Interviewer: The target is a PqqD family protein from unclassified Acidobacteriota, with this sequence: MKVSTLYCRCESIETAPLQDETILFDPERKKFCVLNRTASFIWNQLAIPTTVESLAAKVCESFSGVCMESALSDADHTIQEMLTLNFVGSQPD

The starting minibinder is: MEEEELSEEELRRRLLEAALELLDRVEAQAEEQGSASILRAVRDYRDMLRRGRLKVRVVGASSSPDGYFYYVVFYVEEA

All the structures and binding effects here come from computation, not measurement.

What does mutating the binder's alanine 41 to threonine do to affinity?

Designer: It leaves predicted affinity about the same. Neither version of this second-helix position gives a reliable binding pose, so there are no contacts to interpret. The starting design remains our reference, the best so far.

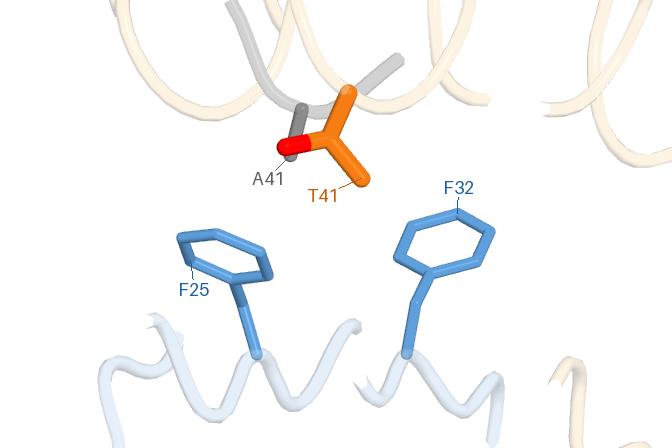
Alanine 41 to threonine, with the old side chain gray, the new one orange, and target Phe25 and Phe32 blue. Throughout, dashed lines are the polar contacts of just the one model drawn; the description keeps to bonds found in a majority of the models.

Interviewer: Do arginine 25 to phenylalanine, valine 59 to tyrosine and valine 73 to methionine together improve, impair or maintain binding?

Designer: They are predicted to impair it. They put aromatic rings on the first helix and first strand, and a longer side chain on the second strand. Neither design docks convincingly, so the cause is unclear.

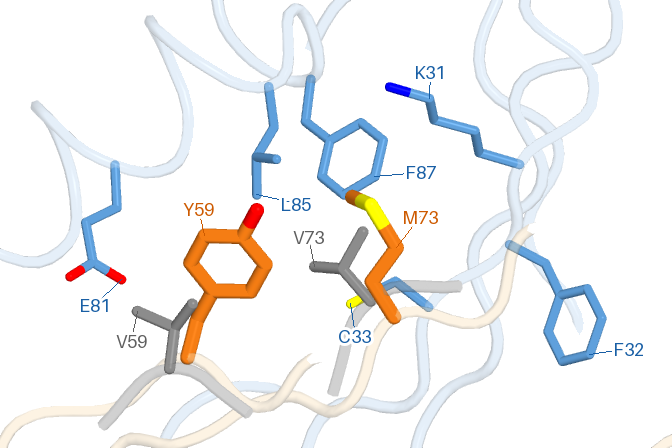
Valine 73 to methionine and valine 59 to tyrosine, with target residues including Cys33, Glu81 and Leu85.

Interviewer: Does glycine 60 to arginine give better affinity than the reference has?

Designer: Yes, better predicted affinity, and this becomes the reference. A credible pose appears, with binder Arg60, on the first strand, hydrogen bonding through its backbone to target His77. That bond needs no positive charge, so the benefit may come from replacing a flexible glycine and steadying the strand.

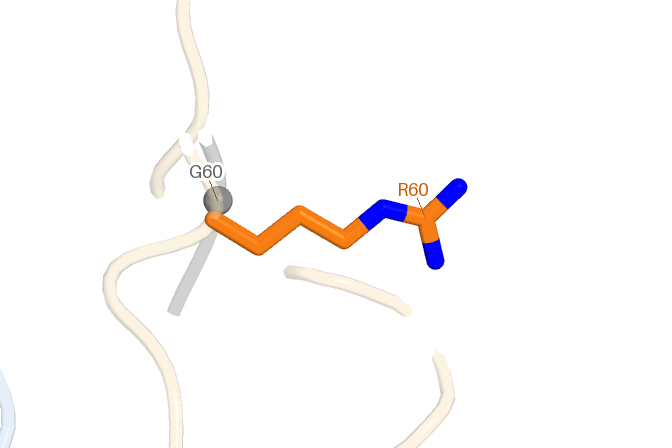
Glycine 60 to arginine, with no target residue near enough to be drawn.

Interviewer: Suppose glutamine 29 to methionine, arginine 60 to leucine and alanine 61 to valine come next. What happens?

Designer: Predicted binding weakens greatly, and no dependable pose remains. In the reference, binder Gln29 on the first helix hydrogen bonds to the target's Pro17 backbone and touches its Leu18 and Ile23, while binder Ala61 rests against target Thr78. Methionine lacks glutamine's amide and valine needs more room, but any of the three mutations could be responsible.

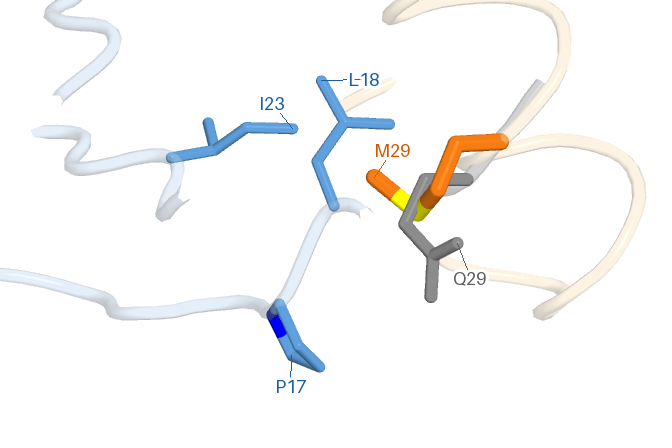
Glutamine 29 to methionine, with target Pro17, Leu18 and Ile23.

Interviewer: What do tyrosine 68 to leucine, valine 73 to threonine and valine 76 to phenylalanine do to affinity?

Designer: They raise predicted affinity greatly, and all three carry forward. The pose shifts. In the binder's loop, Tyr68 bonds through its backbone to target Asn36 and Thr38; Leu68 bonds to target Thr38 and Asp74 and nestles against Val66. On the second strand, position 73 trades target Leu85 for Lys31 while keeping Cys33. Position 76, previously without a lasting contact, now pairs backbones with target Lys30 and touches Phe32.

Elsewhere, the binder's helices gain packing against target Glu14, Phe25 and Phe32, although binder Tyr45 loses its hydrogen bonds and binder Arg57 its salt bridge to target Glu81. Better strand pairing may explain the gain, but no single mutation can take the credit.

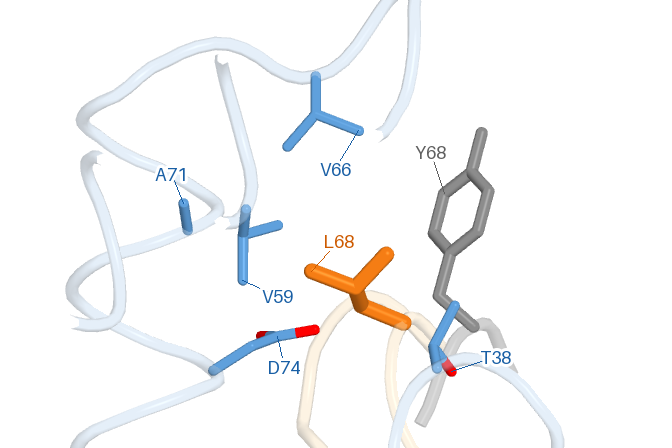
Tyrosine 68 to leucine, with target residues including Thr38, Val66 and Asp74.

Interviewer: Estimate the effect of arginine 25 to lysine, leucine 68 to phenylalanine and tyrosine 70 to phenylalanine.

Designer: They are expected to impair binding severely, and the binder no longer settles into a clear position. In the reference, binder Arg25 forms a salt bridge with target Glu21, Leu68 fits against target Val66, and Tyr70 pairs backbones with target Asn36. Each swap looks conservative, and this round cannot show which does the damage.

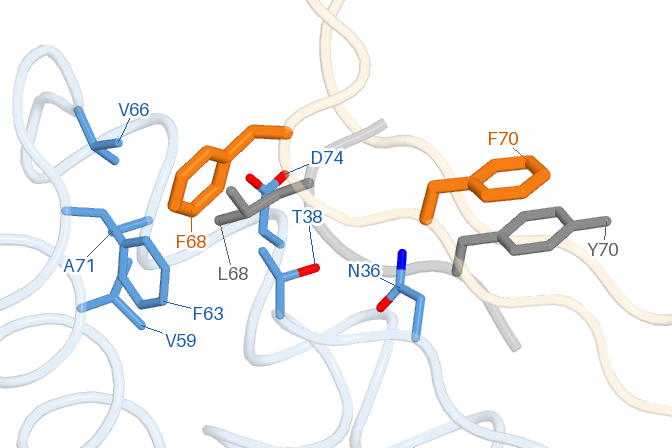
Leucine 68 to phenylalanine and tyrosine 70 to phenylalanine, with target residues including Asn36, Thr38 and Val66.

Interviewer: Does tyrosine 71 to phenylalanine beat the reference?

Designer: No, predicted affinity is about equal, so tyrosine stays. Either ring on this second-strand position lies against target Cys33 and Leu35. Removing the hydroxyl exchanges a hydrogen bond to target Glu81 for packing against Glu81 and Leu85, suggesting that the bond is dispensable.

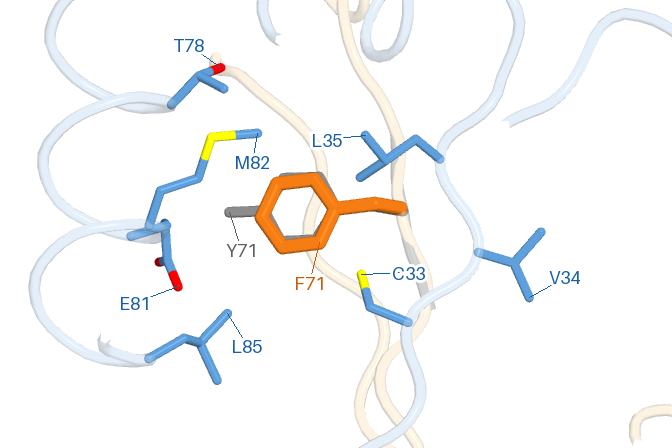
Tyrosine 71 to phenylalanine, with target residues including Cys33, Leu35, Glu81 and Leu85.

Interviewer: What would happen with aspartate 66 to serine?

Designer: Little change in predicted binding, and the reference stands. In the binder's loop, Asp66 hydrogen bonds to target Ser70 but sits near the like-charged target Asp74. Serine removes that repulsion and bonds to Asp74, but gives up Ser70, and binder Leu68 loses some contacts. These effects may cancel.

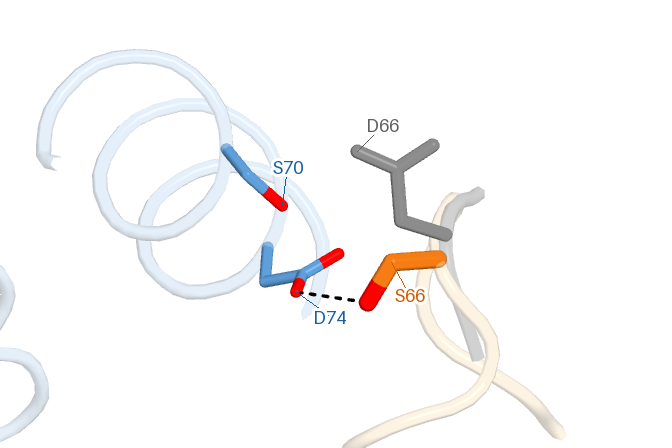
Aspartate 66 to serine, with target Ser70 and Asp74.

Interviewer: What does phenylalanine 69 to valine do to affinity?

Designer: It sharply reduces predicted affinity. Binder Phe69 reaches from the loop in among target Thr38, Ala39, Ile42, Val59, Asp74, Ala75 and Thr78. With valine, no trustworthy pose emerges. It is probably too short to fill this largely hydrophobic pocket.

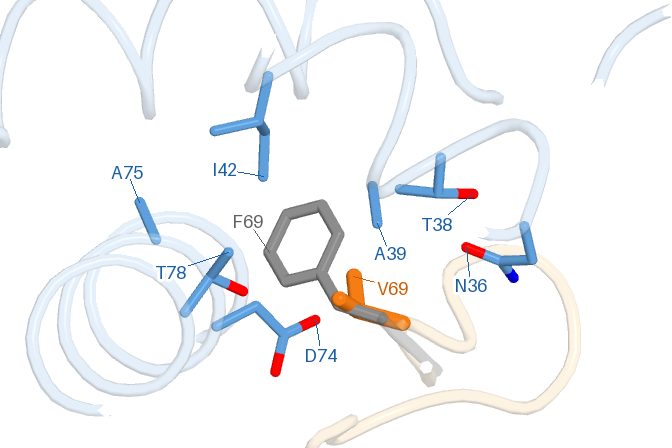
Phenylalanine 69 to valine, with target residues including Ala39, Ile42 and Ala75.

Interviewer: Would threonine 73 to leucine improve, impair or maintain binding?

Designer: It is predicted to impair binding greatly. Binder Thr73 touches target Lys31 and Cys33, whereas leucine touches Cys33 and Leu85. The binder's helices also lose packing against target Glu14, Pro17 and Phe32, despite new hydrogen bonds from binder Tyr45. The larger side chain may push the binder into a less favorable seating.

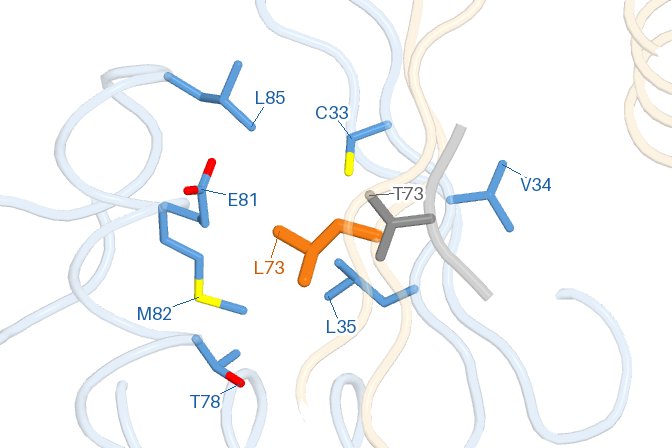
Threonine 73 to leucine, with the old binder laid onto the new pose and target residues including Cys33 and Leu85.

Interviewer: Does glutamate 78 to aspartate give better affinity?

Designer: No, computed affinity is about equal, and glutamate stays. Both acids, at the end of the binder's second strand, only graze target Lys30, so shortening the side chain probably has little to disturb.

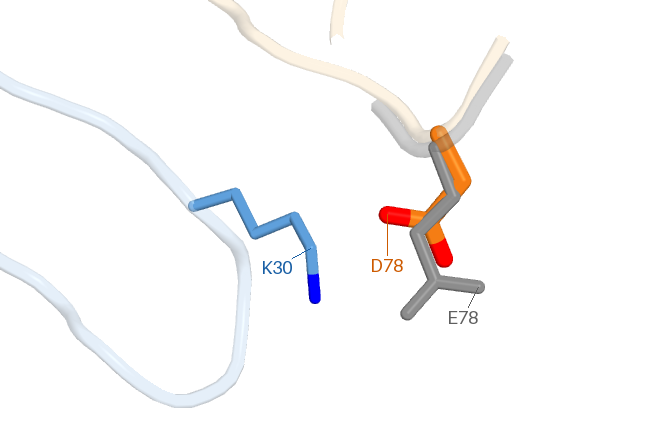
Glutamate 78 to aspartate, with target Lys30.

Interviewer: Suppose the mutation is glutamate 77 to isoleucine. What happens to binding?

Designer: It is expected to weaken greatly. Binder Glu77 merely brushes target Lys30, and isoleucine makes no lasting contact. Binder Glu78 even gains a salt bridge to that lysine, so the contacts do not explain the loss.

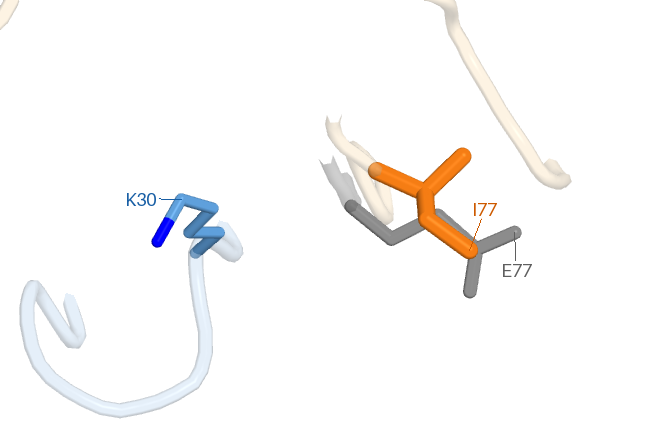
Glutamate 77 to isoleucine, with target Lys30.

Interviewer: What do leucine 68 to phenylalanine, threonine 73 to valine and tyrosine 75 to aspartate do to affinity?

Designer: They reduce predicted affinity steeply, leaving the pose uncertain. Binder position 68 grows bulkier beside target Val66, position 73 loses its hydroxyl, and position 75 swaps a ring lying against target Lys31 and Leu85 for a short acid. Both rounds containing Phe68 lose the pose, but neither isolates it.

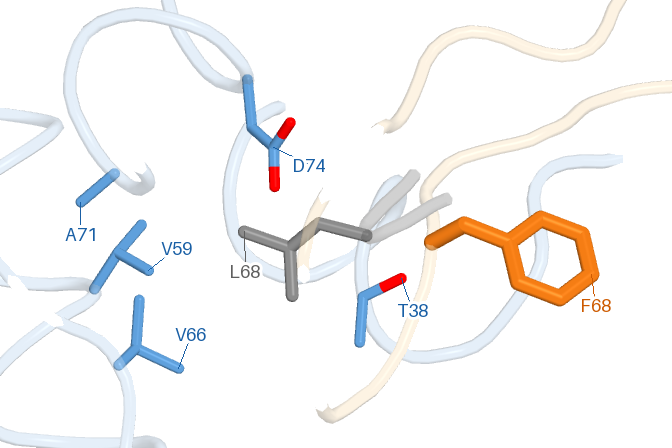
Leucine 68 to phenylalanine, with target residues including Thr38, Val66 and Asp74.

Interviewer: What is your estimate for tyrosine 75 to glutamine?

Designer: It is predicted to improve binding, and it joins the reference. Glutamine on this second-strand position keeps the contact with target Lys31, gives up Leu85, and hydrogen bonds to the target's Arg29 backbone. Its flexible amide may suit that polar edge better than a ring does. Binder Gln29 also gains a bond to the target's Ala16 backbone, and binder Val26 meets target Phe32 as binder Leu22 leaves it.

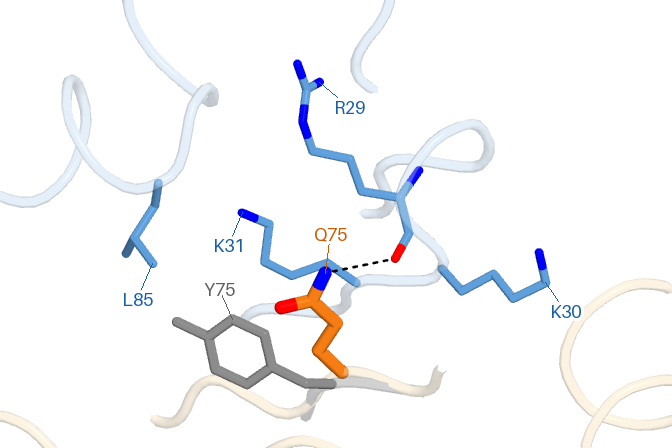
Tyrosine 75 to glutamine, with target Arg29, Lys30, Lys31 and Leu85.

Interviewer: Do serine 7 to methionine, serine 35 to histidine and aspartate 66 to serine give better affinity than that reference?

Designer: No, far poorer predicted affinity. All three lie in binder loops. Position 7 has no stable contact either way, position 35 still just skims target Thr15 and Ala16, and Ser66 again trades target Ser70 for Asp74. Binder Gln29 loses its bond to target Ala16 and its packing against Leu18 and Ile23, which may matter. Ser66 alone is neutral on the earlier reference, but its share here is unknown.

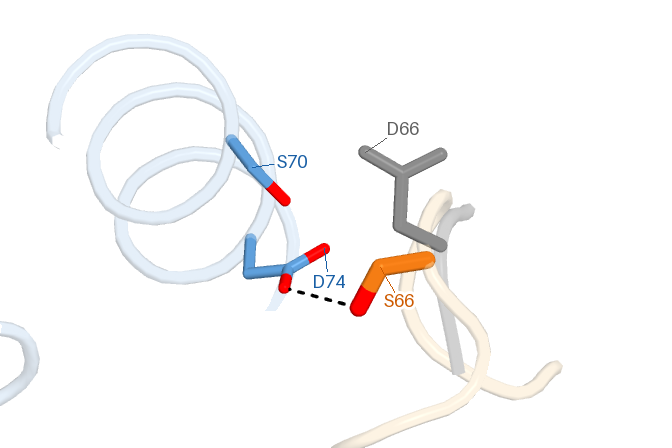
Aspartate 66 to serine, with target Ser70 and Asp74.

Interviewer: What would happen if valine 42 to alanine were introduced?

Designer: Modelled binding would weaken greatly. Binder Val42, on the second helix, presses against target Phe32, which alanine scarcely reaches. The first helix also loses contacts with target Ala16 and Leu18, so valine's bulk may help position both helices.

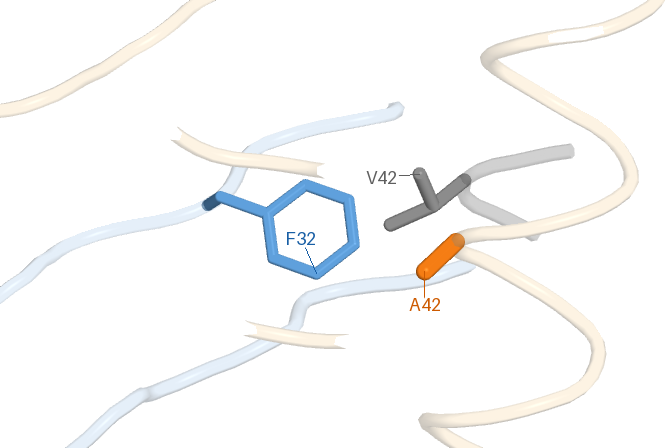
Valine 42 to alanine, with target Phe32.

Interviewer: What does phenylalanine 69 to valine do on the current reference?

Designer: It again reduces predicted affinity sharply. This time a pose survives: valine touches target Thr38, Ala39, Asp74 and Thr78 but misses Ile42, Val59 and Ala75. That supports the idea that the ring matters because it reaches deep into the pocket.

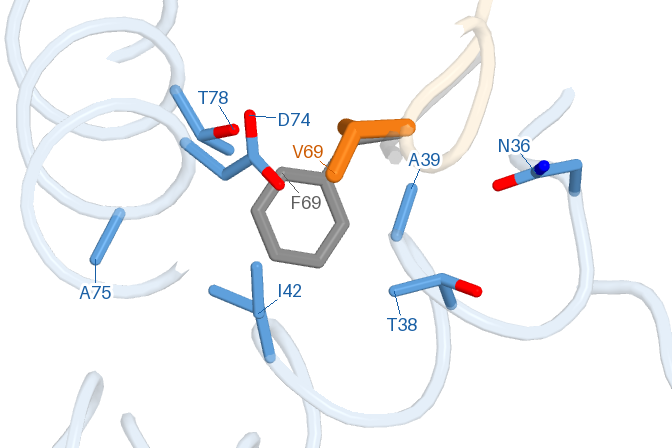
Phenylalanine 69 to valine, with target residues including Thr38, Ile42 and Thr78.

Interviewer: Which design is best overall?

Designer: The one carrying glycine 60 to arginine, tyrosine 68 to leucine, valine 73 to threonine, tyrosine 75 to glutamine and valine 76 to phenylalanine. It has a confidently modelled interface and far better predicted binding than the start. Its sequence is: MEEEELSEEELRRRLLEAALELLDRVEAQAEEQGSASILRAVRDYRDMLRRGRLKVRVVRASSSPDGLFYYVTFQFEEA

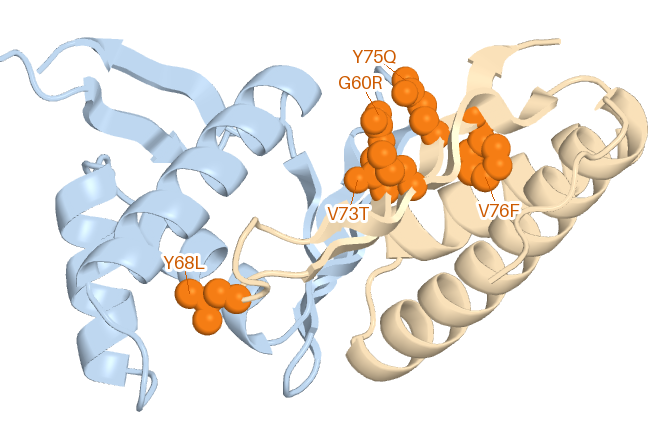
The whole final complex, with the target pale blue, the binder pale orange, and side chains that differ from the start as orange spheres.

Interviewer: What does this target want from a binder?

Designer: The predictions favor a strand that pairs with the target's own, the backbones of binder positions 70, 72, 74 and 76 meeting target Asn36, Val34, Phe32 and Lys30. Along it, they accept tyrosine or phenylalanine at 71, prefer threonine to leucine at 73, and prefer glutamine to tyrosine at 75. Just before it, they favor a large hydrophobic ring at 69, reaching target Ile42 and Val59. Binder Leu68 and Phe76 belong to the favored combination, though neither is tested alone. Arginine beats glycine at 60, perhaps indirectly, since it lies outside the final interface.

On the helices, the favored design covers target Phe25 and Phe32 with nonpolar and aromatic side chains, including Val42. It also places Gln29 against the target's Ala16 backbone and Arg25 against target Glu21.

The predictions argue against shrinking binder positions 42 or 69, against leucine at 73 and isoleucine at 77, and, less certainly, against phenylalanine at 68. Added hydrophobic bulk is not favored everywhere: it seems to help where it fills a pocket or covers a ring without unsettling the rest of the interface.